# Antibody mutations against methionine--tRNA ligase

The target is methionine--tRNA ligase from the Patescibacteria group: MSDTITFADFKKLDFRVGKIIKAENIEDAESLMRLKVDFGELGKRTILSGIKKWYQPKDLKGKNFVFVVNLEPKKMMGEESQGMILAAEDESSENCVLLAPESDIAPGTRVH

The starting antibody Fv, with each chain numbered sequentially, is: VH: EVTLKESGPALVKPTQTLTLTCTFSGFKLNPFIIAFGWIRQPPGKALEWLANIYGKNDKAYNPSLKNRLTISKDTSKNQVVLTMTNMDPVDTATYYCARDGGTDSDVWGQGTMVTVSS VL: DIQMTQSPSSLSASVGDRVTITCLASEDINGYLAWYQQKPGKAPKLLIYAADKLHSGVPSRFSGSGSGTDYTLTISSLQPEDFATYYCQQYNSAHWTFGGGTKVEIK

Co-folded model of the target and the binder:
């Protein structure tokens, strides 16, 4: 069971809707996929995600998903990631589903 | 708190396969944040990177070691395993495992000395 | 692979001295450089990442600078516990490489 946090702590996270404008496999990566994501006024970002087992690039292009955008950038397999796509994954890792807005909404919209 | 400990043989004969195990505690892999790696250091010499394994099972290897390396994880045992084939006396070194979280890769094991001799 | 040339290979210094260690990459590494401190018989400890960012808990007398191919670790006022070997490491590519090390000895 995780610890309780304050609402002030929760507000530190910057969640946004992002539209995937390009998705592609990374050479020699078993799980990592490269996503080019449009966040409206925040601009475009490259974000890496280990979702290749459950998704193909064609499944993602043009769709909106939920991201955290205020993580410190990090380098993975020679590529920088500027955020993280949110996913729900069961304990067995047999199912992993990306989180998306229920209906269409502008890229960059803040999630709270 | 995260701890890492290397284990494996202290002595290996030339041509044998080395298997090293890094046992960790205090944290579970997050597929988007955490990597583990192996680095070695021959006595009196510089650090040499060997391999990384990332959360979901993405791997990178030192190309100079010509497919002698395999890195894997066993989540049921909280372990990361390195296998190195065709050992030679020049592979004598201290072998370290380390956690690389992308933002605070600061946890190293204490290292394990492996000697390769006839 | 990206080669890291570290200089000097060793130096002698006194407590209170300002120490500068350099690391030259064979190609642009875009600031993806870390510095480590290692004492005999011990594992390396991360000091600096991203060329100039101080790792948590590291004393402020340590600083990093540089860009492109040229990077520097500075210890502004050497302390007794700073006598150690220092390594740079690039992580610009998926294939990490370390410098040859700089041993800082007591004068």
């Amino acid at each position: 069971m995780s610890d309780t946090i304050t609402f002030a702590d929760f507000k530190k996270l910057d969640f946004r809707v992002g539209k995937i404008i390009k998705a592609e496999n990374i050479e020699d990566a078993e799980s990592l996929m490269r996503l080019k994501v449009d966040f409206g006024e925040l601009g475009k970002r490259t974000i890496l995600s280990g979702i290749k087992k459950w998704y193909q690039p064609k499944d993602l292009k043009g769709k909106n998903f939920v991201f955290v955008v205020n993580l410190e950038p990090k380098k993975m397999m020679g590529e920088e990631s500027q955020g993280m796509i949110l996913a729900a994954e069961d304990e067995s890792s047999e199912n992993c589903v990306l989180l998306a807005p229920e209906s269409d909404i502008a890229p960059g919209t803040r999630v709270h | 708190e995260v701890t890492l400990k290397e284990s494996g043989p202290a002595l290996v004969k030339p041509t044998q396969t080395l298997t090293l195990t890094c046992t960790f505690s205090g944290f579970k892999l997050n597929p988007f944040i955490i990597a583990f790696g192996w680095i070695r250091q021959p006595p009196g010499k510089a650090l040499e990177w060997l391999a990384n394994i990332y959360g979901k099972n993405d791997k990178a290897y030192n190309p100079s070691l010509k497919n002698r390396l395999t890195i894997s994880k066993d989540t049921s045992k909280n372990q990361v395993v390195l296998t190195m084939t065709n050992m030679d006396p020049v592979d004598t070194a201290t072998y370290y495992c380390a956690r690389d979280g992308g933002t605070d890769s600061d946890v190293w094991g204490q290292g394990t000395m492996v000697t390769v001799s006839s | 692979d990206i080669q890291m040339t570290q200089s000097p290979s060793s130096l002698s210094a006194s407590v209170g001295d300002r120490v500068t260690i350099t690391c030259l990459a064979s190609e642009d590494i875009n600031g993806y450089l870390a510095w480590y401190q290692q004492k005999p018989g011990k594992a390396p400890k991360l000091l600096i990442y991203a060329a100039d960012k101080l790792h948590s808990g590291v004393p402020s007398r340590f600083s990093g600078s540089g860009s492109g191919t040229d990077y520097t670790l500075t210890i502004s006022s050497l302390q007794p516990e700073d006598f150690a070997t220092y390594y740079c490491q690039q992580y610009n590519s998926a294939h990490w490489t370390f410098g040859g090390g700089t041993k800082v000895e007591i004068k």

All structures and mutation effects here come from computation, not from experiment.

## Light N92D

Light N92, in CDR-L3, hydrogen-bonds to target K75 through both its backbone and its side chain. Aspartate is predicted to be tolerated, without a gain, so the starting design remains the parent sequence, the best so far against which each mutant is compared. The backbone bond persists and the side chain forms a salt bridge with K75. The cost of stripping water from the charges may cancel their attraction.

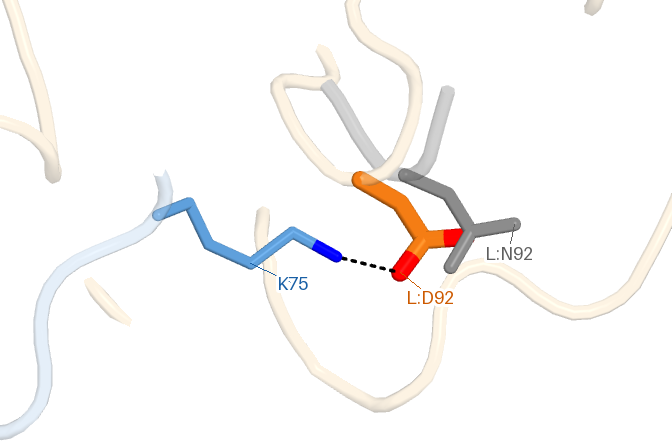
Light N92D is shown with target K75, the old side chain in gray, the new one in orange and the target in blue. The close-ups each come from a single predicted structure, whose polar contacts are dashed; a bond that most other predictions lack is treated as absent in the text.

## Light N92E

The same asparagine, bonded to target K75, now becomes the longer glutamate. Computed binding stays level. The backbone bond and salt bridge appear again, while heavy K56 loses its packing against target S31. Neither acid seems to offer more here than the neutral amide.

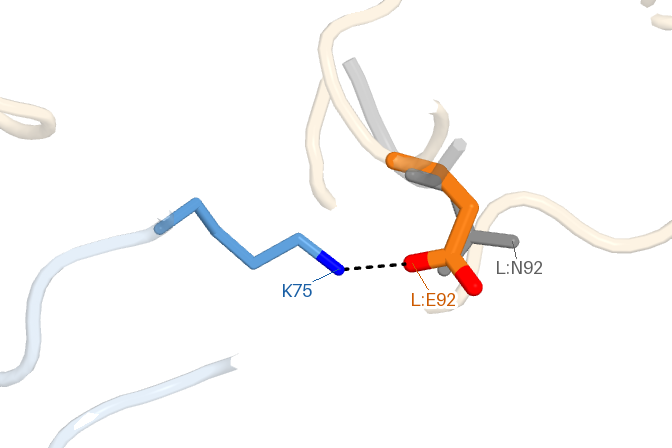
Light N92E is shown beside target K75.

## Light Y32K

Lysine replaces light Y32, a CDR-L1 residue that lies against target K75 and hydrogen-bonds to target E80. The mutation is predicted to be severely damaging. The complex cannot be modelled reliably, so its contacts are unknown. Plausibly, lysine both removes a useful aromatic surface and repels K75.

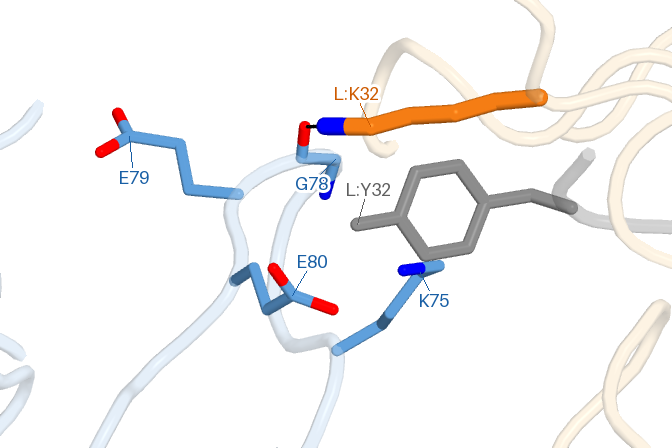
Light Y32K is shown with target K75, G78, E79 and E80.

## Heavy T103Y

Heavy T103, in CDR-H3, rests against target E72. With tyrosine here, predicted binding is essentially unchanged. The new side chain hydrogen-bonds to E72 and touches both it and target K74, so added contacts alone need not improve a design.

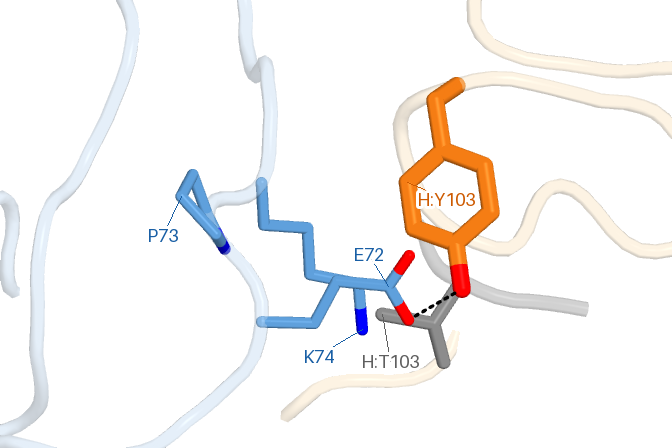
Heavy T103Y is shown with target E72, P73 and K74, with the old binder superimposed on the new pose.

## Heavy F32M

Methionine takes the place of heavy F32, which contacts target M84 from CDR-H1. The mutant comes out even in the prediction. Methionine only grazes target S49, G50, I51, M76 and A87, which suggests that the ring it replaces contributes little in this parent sequence.

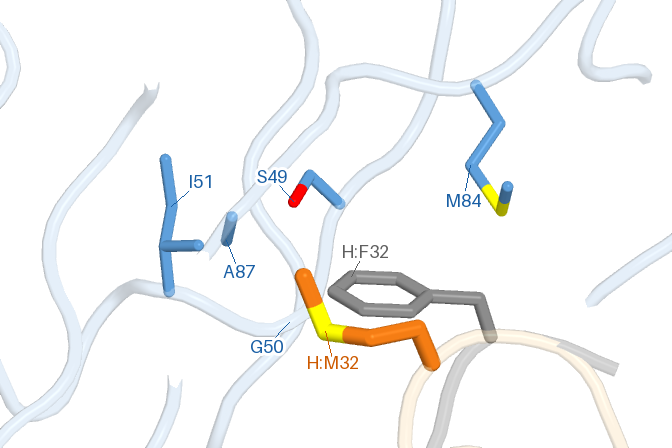
Heavy F32M is shown among target S49, G50, I51, M84 and A87.

## Heavy T103R

Heavy T103, the neighbor of target E72, is changed to arginine. The effect is computed to be neutral. Arginine forms a salt bridge with E72, and light Y32 gains packing against target E80. As with tyrosine, the cost of ordering a larger side chain may offset the new interaction.

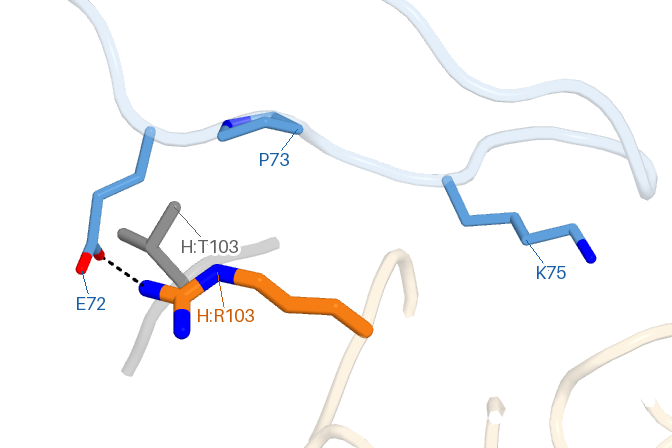
Heavy T103R is shown with target E72, P73 and K75, with the old binder overlaid on the new pose.

## Heavy D58N

Heavy D58, in CDR-H2, hydrogen-bonds to the backbone of target E30, S31 and L32 and to the S31 side chain, and also touches target A29 and M77. Changing it to asparagine is predicted to diminish binding sharply. No trustworthy pose emerges. A carboxylate accepts hydrogen bonds on both oxygens, so turning one into a donor group probably spoils the match to this loop's backbone NH groups.

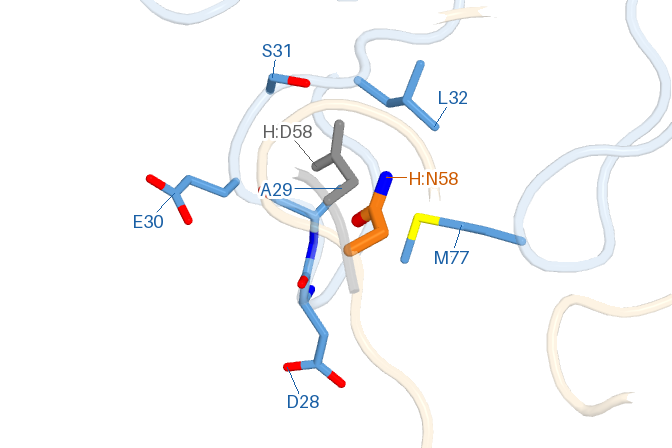
Heavy D58N is overlaid on the parent's pose, with target residues D28 to L32 and M77.

## Heavy G102V

Valine replaces heavy G102, a CDR-H3 residue in glancing contact with target P73 and K74. It is predicted to be tolerated, with no advantage. Valine finds no lasting partner on the target. Elsewhere, the heavy D104 backbone bonds to target E72 and light Y32 packs against target E80, while light N92 loses its side-chain bond to target K75 and heavy K56 leaves target S31. These shifts may balance out.

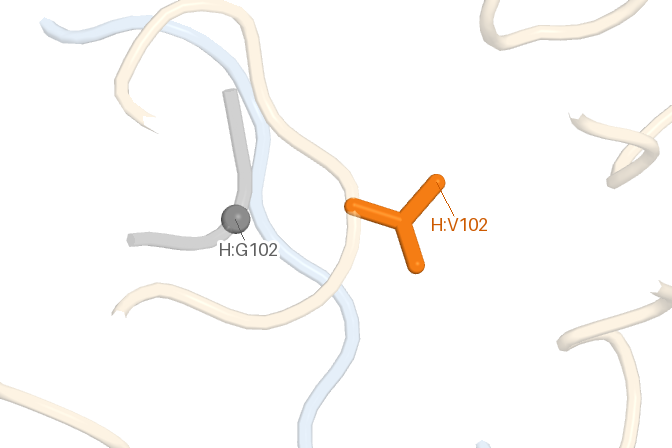
Heavy G102V is shown with the old binder overlaid on the new pose and no target residue near enough to draw.

## Light S93R

Light S93, in CDR-L3, just brushes target G78. Computed binding hardly moves when it becomes arginine. The longer side chain also only brushes G78, although heavy F32 picks up target G50. This position appears peripheral, and the starting design is still the parent sequence.

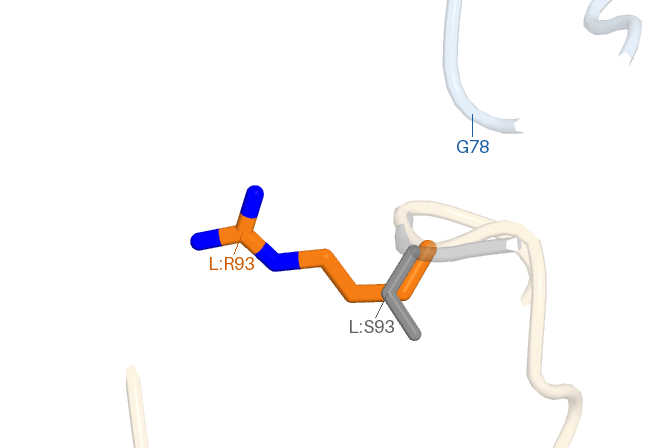
Light S93R is shown near target G78.

## Light Y32W

Light Y32, with its ring against target K75 and its hydrogen bond to target E80, becomes tryptophan. This mutation is predicted to boost binding and joins the parent sequence. The hydrogen bond disappears, but the indole covers target P73, K75 and E80. Taken with the lysine mutant, this suggests that a broad aromatic face matters more here than the hydroxyl.

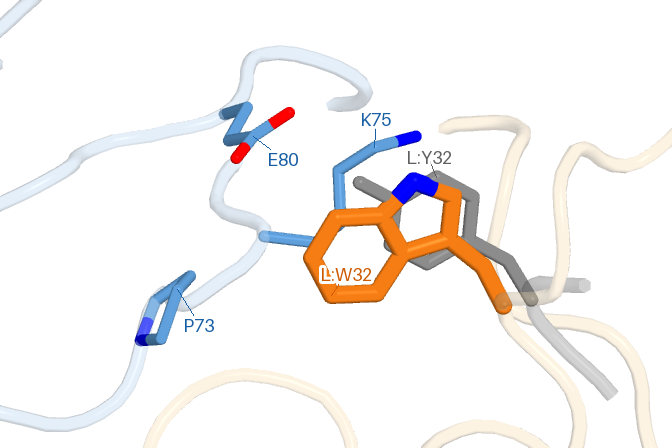
Light Y32W is shown with target P73, K75 and E80.

## Heavy D58Q

Glutamine replaces heavy D58, which still bonds to the target loop from E30 to L32 and touches target M77. The mutant comes out far behind in the prediction, and aspartate stays. Glutamine contacts target A29 and M77 and keeps the bonds to the E30 and S31 backbone, but loses those to the L32 backbone and S31 side chain. A longer, uncharged group seems a poor substitute for the compact carboxylate.

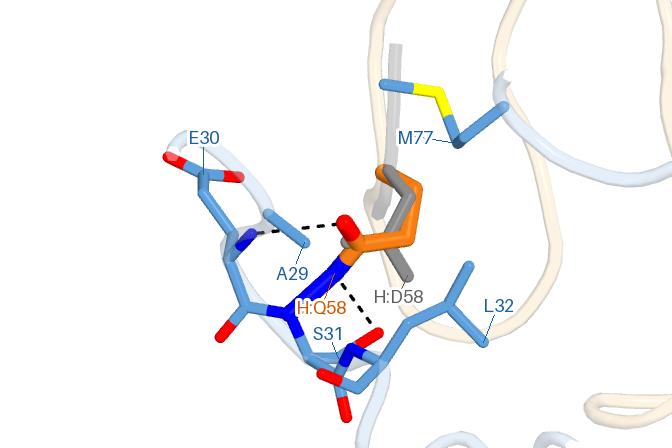
Heavy D58Q is shown with target A29, E30, S31, L32 and M77.

## Heavy D104M

Heavy D104, in CDR-H3, has no persistent contact with the target. Methionine here is computed to be favorable and is carried forward. It makes no stable contact either. Elsewhere, heavy Y54 gains a hydrogen bond to the target M77 backbone, and heavy K56 gains a backbone bond to target S31 and packing against target G50. Meanwhile, heavy I33 lets go of target M84, and heavy N57 of target E30. The effect may be indirect, perhaps through loop shape, but the contacts do not settle it.

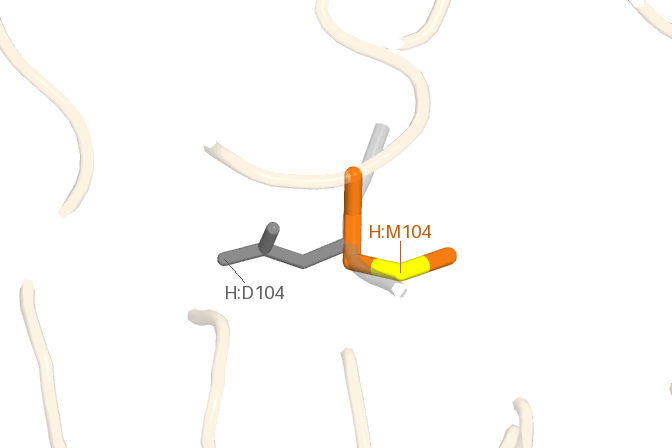
Heavy D104M is shown with no target residue in drawing range.

## Heavy P31H

Histidine replaces heavy P31, a CDR-H1 residue that scarcely reaches target E89. Computed binding goes up, making this mutant the parent sequence. Histidine sits against target M84, and the adjacent heavy F32 gains target L32, L48 and S49, while the contacts just acquired by heavy Y54 and K56 are lost. Removing proline's backbone constraint may let the phenylalanine settle into this largely hydrophobic patch.

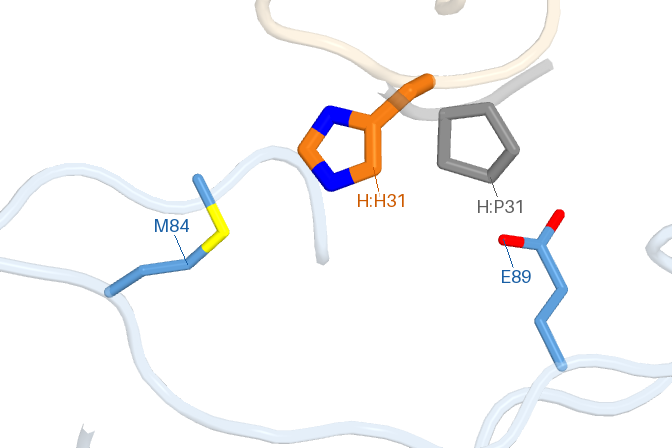
Heavy P31H is shown with target M84 and E89.

## Heavy D58A

Heavy D58, now bonded to the backbone of target E30 and S31 and to the S31 side chain, is shortened to alanine. Computed binding goes down steeply, and the mutation is not kept. Alanine touches only target A29. Heavy F32 also loses target M84, and heavy K56 loses target S31 and W54. All three replacements remove the carboxylate, which probably anchors this side of the interface.

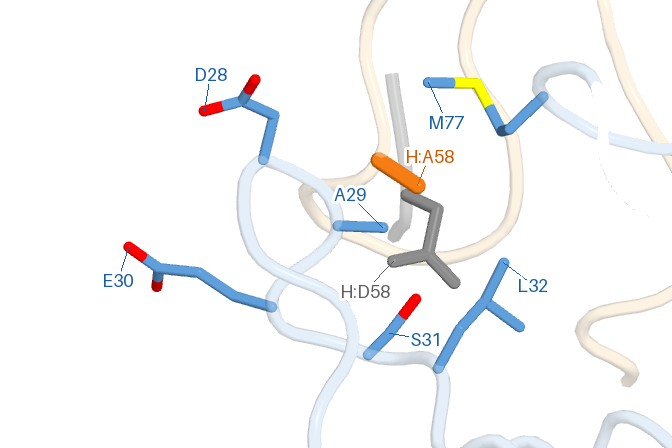
Heavy D58A is shown with target residues D28 to L32 and M77.

## Heavy K28S

Heavy K28, in CDR-H1, forms a salt bridge with target E91. Serine is predicted to be tolerated but no better, so lysine remains. The bridge is gone and no stable contact replaces it. This charge pair is probably worth little, as is common where water competes for both partners.

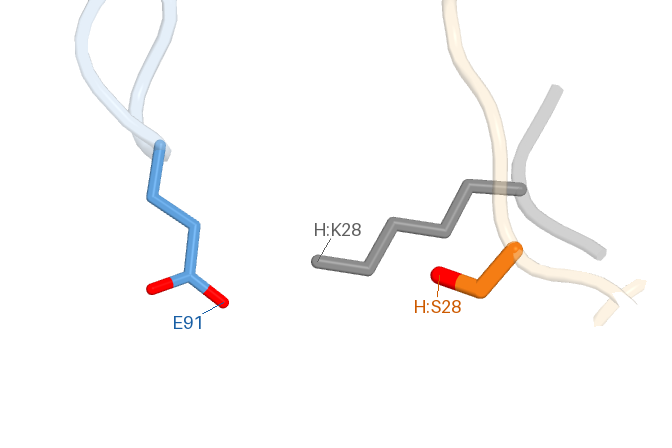
Heavy K28S is shown with target E91.

## Heavy F36I

Isoleucine replaces heavy F36, a CDR-H1 residue without a consistent target contact. The mutation is predicted to be advantageous and enters the parent sequence. Isoleucine does not engage the target either, and the contacts offer no explanation. Altered packing within the heavy domain is one possibility.

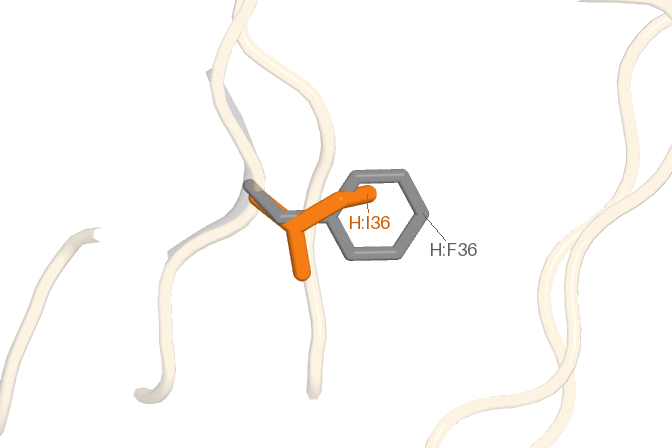
Heavy F36I is shown with no target residue close enough to include.

## Heavy I33V

Heavy I33, in CDR-H1, leans on target K74. Trimming it to valine leaves predicted binding about the same, and isoleucine is retained. Valine only skims target K74, M76 and M84, so close packing at this position appears dispensable.

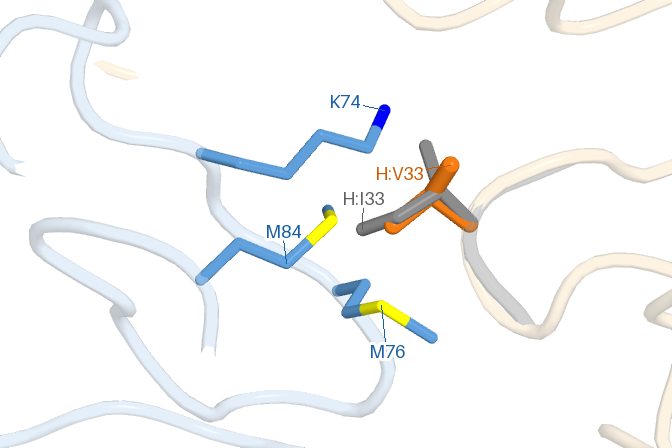
Heavy I33V is shown with target K74, M76 and M84.

## Heavy F32Y

Tyrosine replaces heavy F32, which now nestles among target L32, L48, S49, G50, M76 and M84. The mutant comes out level in the prediction, leaving the parent sequence as it is. Tyrosine keeps those contacts and adds a hydrogen bond to the L48 backbone. Heavy D58 also gains target M77, while light K53 loses target E72. The new bond may only repay the cost of burying a hydroxyl.

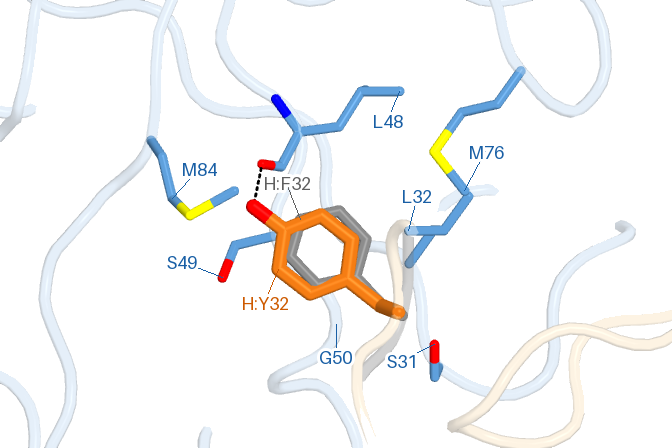
Heavy F32Y is shown among target S31, L32, L48, S49, G50, M76 and M84.

## The best design and what the target favors

The best design carries light Y32W with heavy P31H, F36I and D104M. It comes out far ahead of the start in predicted binding, and its interface is modelled with confidence.

Its sequence is: VH: EVTLKESGPALVKPTQTLTLTCTFSGFKLNHFIIAIGWIRQPPGKALEWLANIYGKNDKAYNPSLKNRLTISKDTSKNQVVLTMTNMDPVDTATYYCARDGGTMSDVWGQGTMVTVSS VL: DIQMTQSPSSLSASVGDRVTITCLASEDINGWLAWYQQKPGKAPKLLIYAADKLHSGVPSRFSGSGSGTDYTLTISSLQPEDFATYYCQQYNSAHWTFGGGTKVEIK

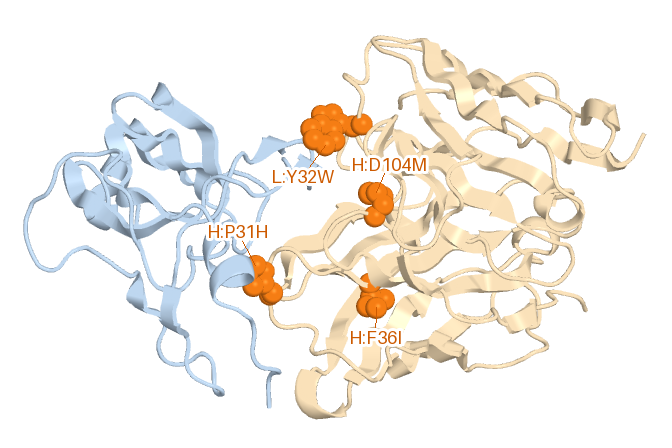
The whole complex is shown with the target in pale blue, the binder in pale orange and the side chains that differ from the start as orange spheres.

The predictions favor two anchors. One is aspartate at heavy 58, whose short, charged side chain bonds to the target loop at E30 and S31. The other is a large aromatic at light 32, preferably tryptophan, lying across target P73, K74, K75 and E80. Around them in the model, heavy Y54 covers target M76 and M77, light Y91 and N92 hold target K75, and heavy K56 and D100 pair with target E89 and K74, respectively. Of these supporting positions, only light 92 is varied, and it accepts either acid.

The predictions also favor histidine at heavy 31 against target M84, with phenylalanine or tyrosine at heavy 32 in the neighboring hydrophobic patch. Methionine at heavy 104 and isoleucine at heavy 36 are preferred as well, although neither holds a target contact.

The changes to avoid are an amide or alanine at heavy 58 and lysine at light 32. Extra salt bridges or hydrogen bonds from light 92, heavy 103 or heavy 32 bring no predicted gain, so the computations favor keeping the carboxylate anchor and improving the packing over adding polar pairs.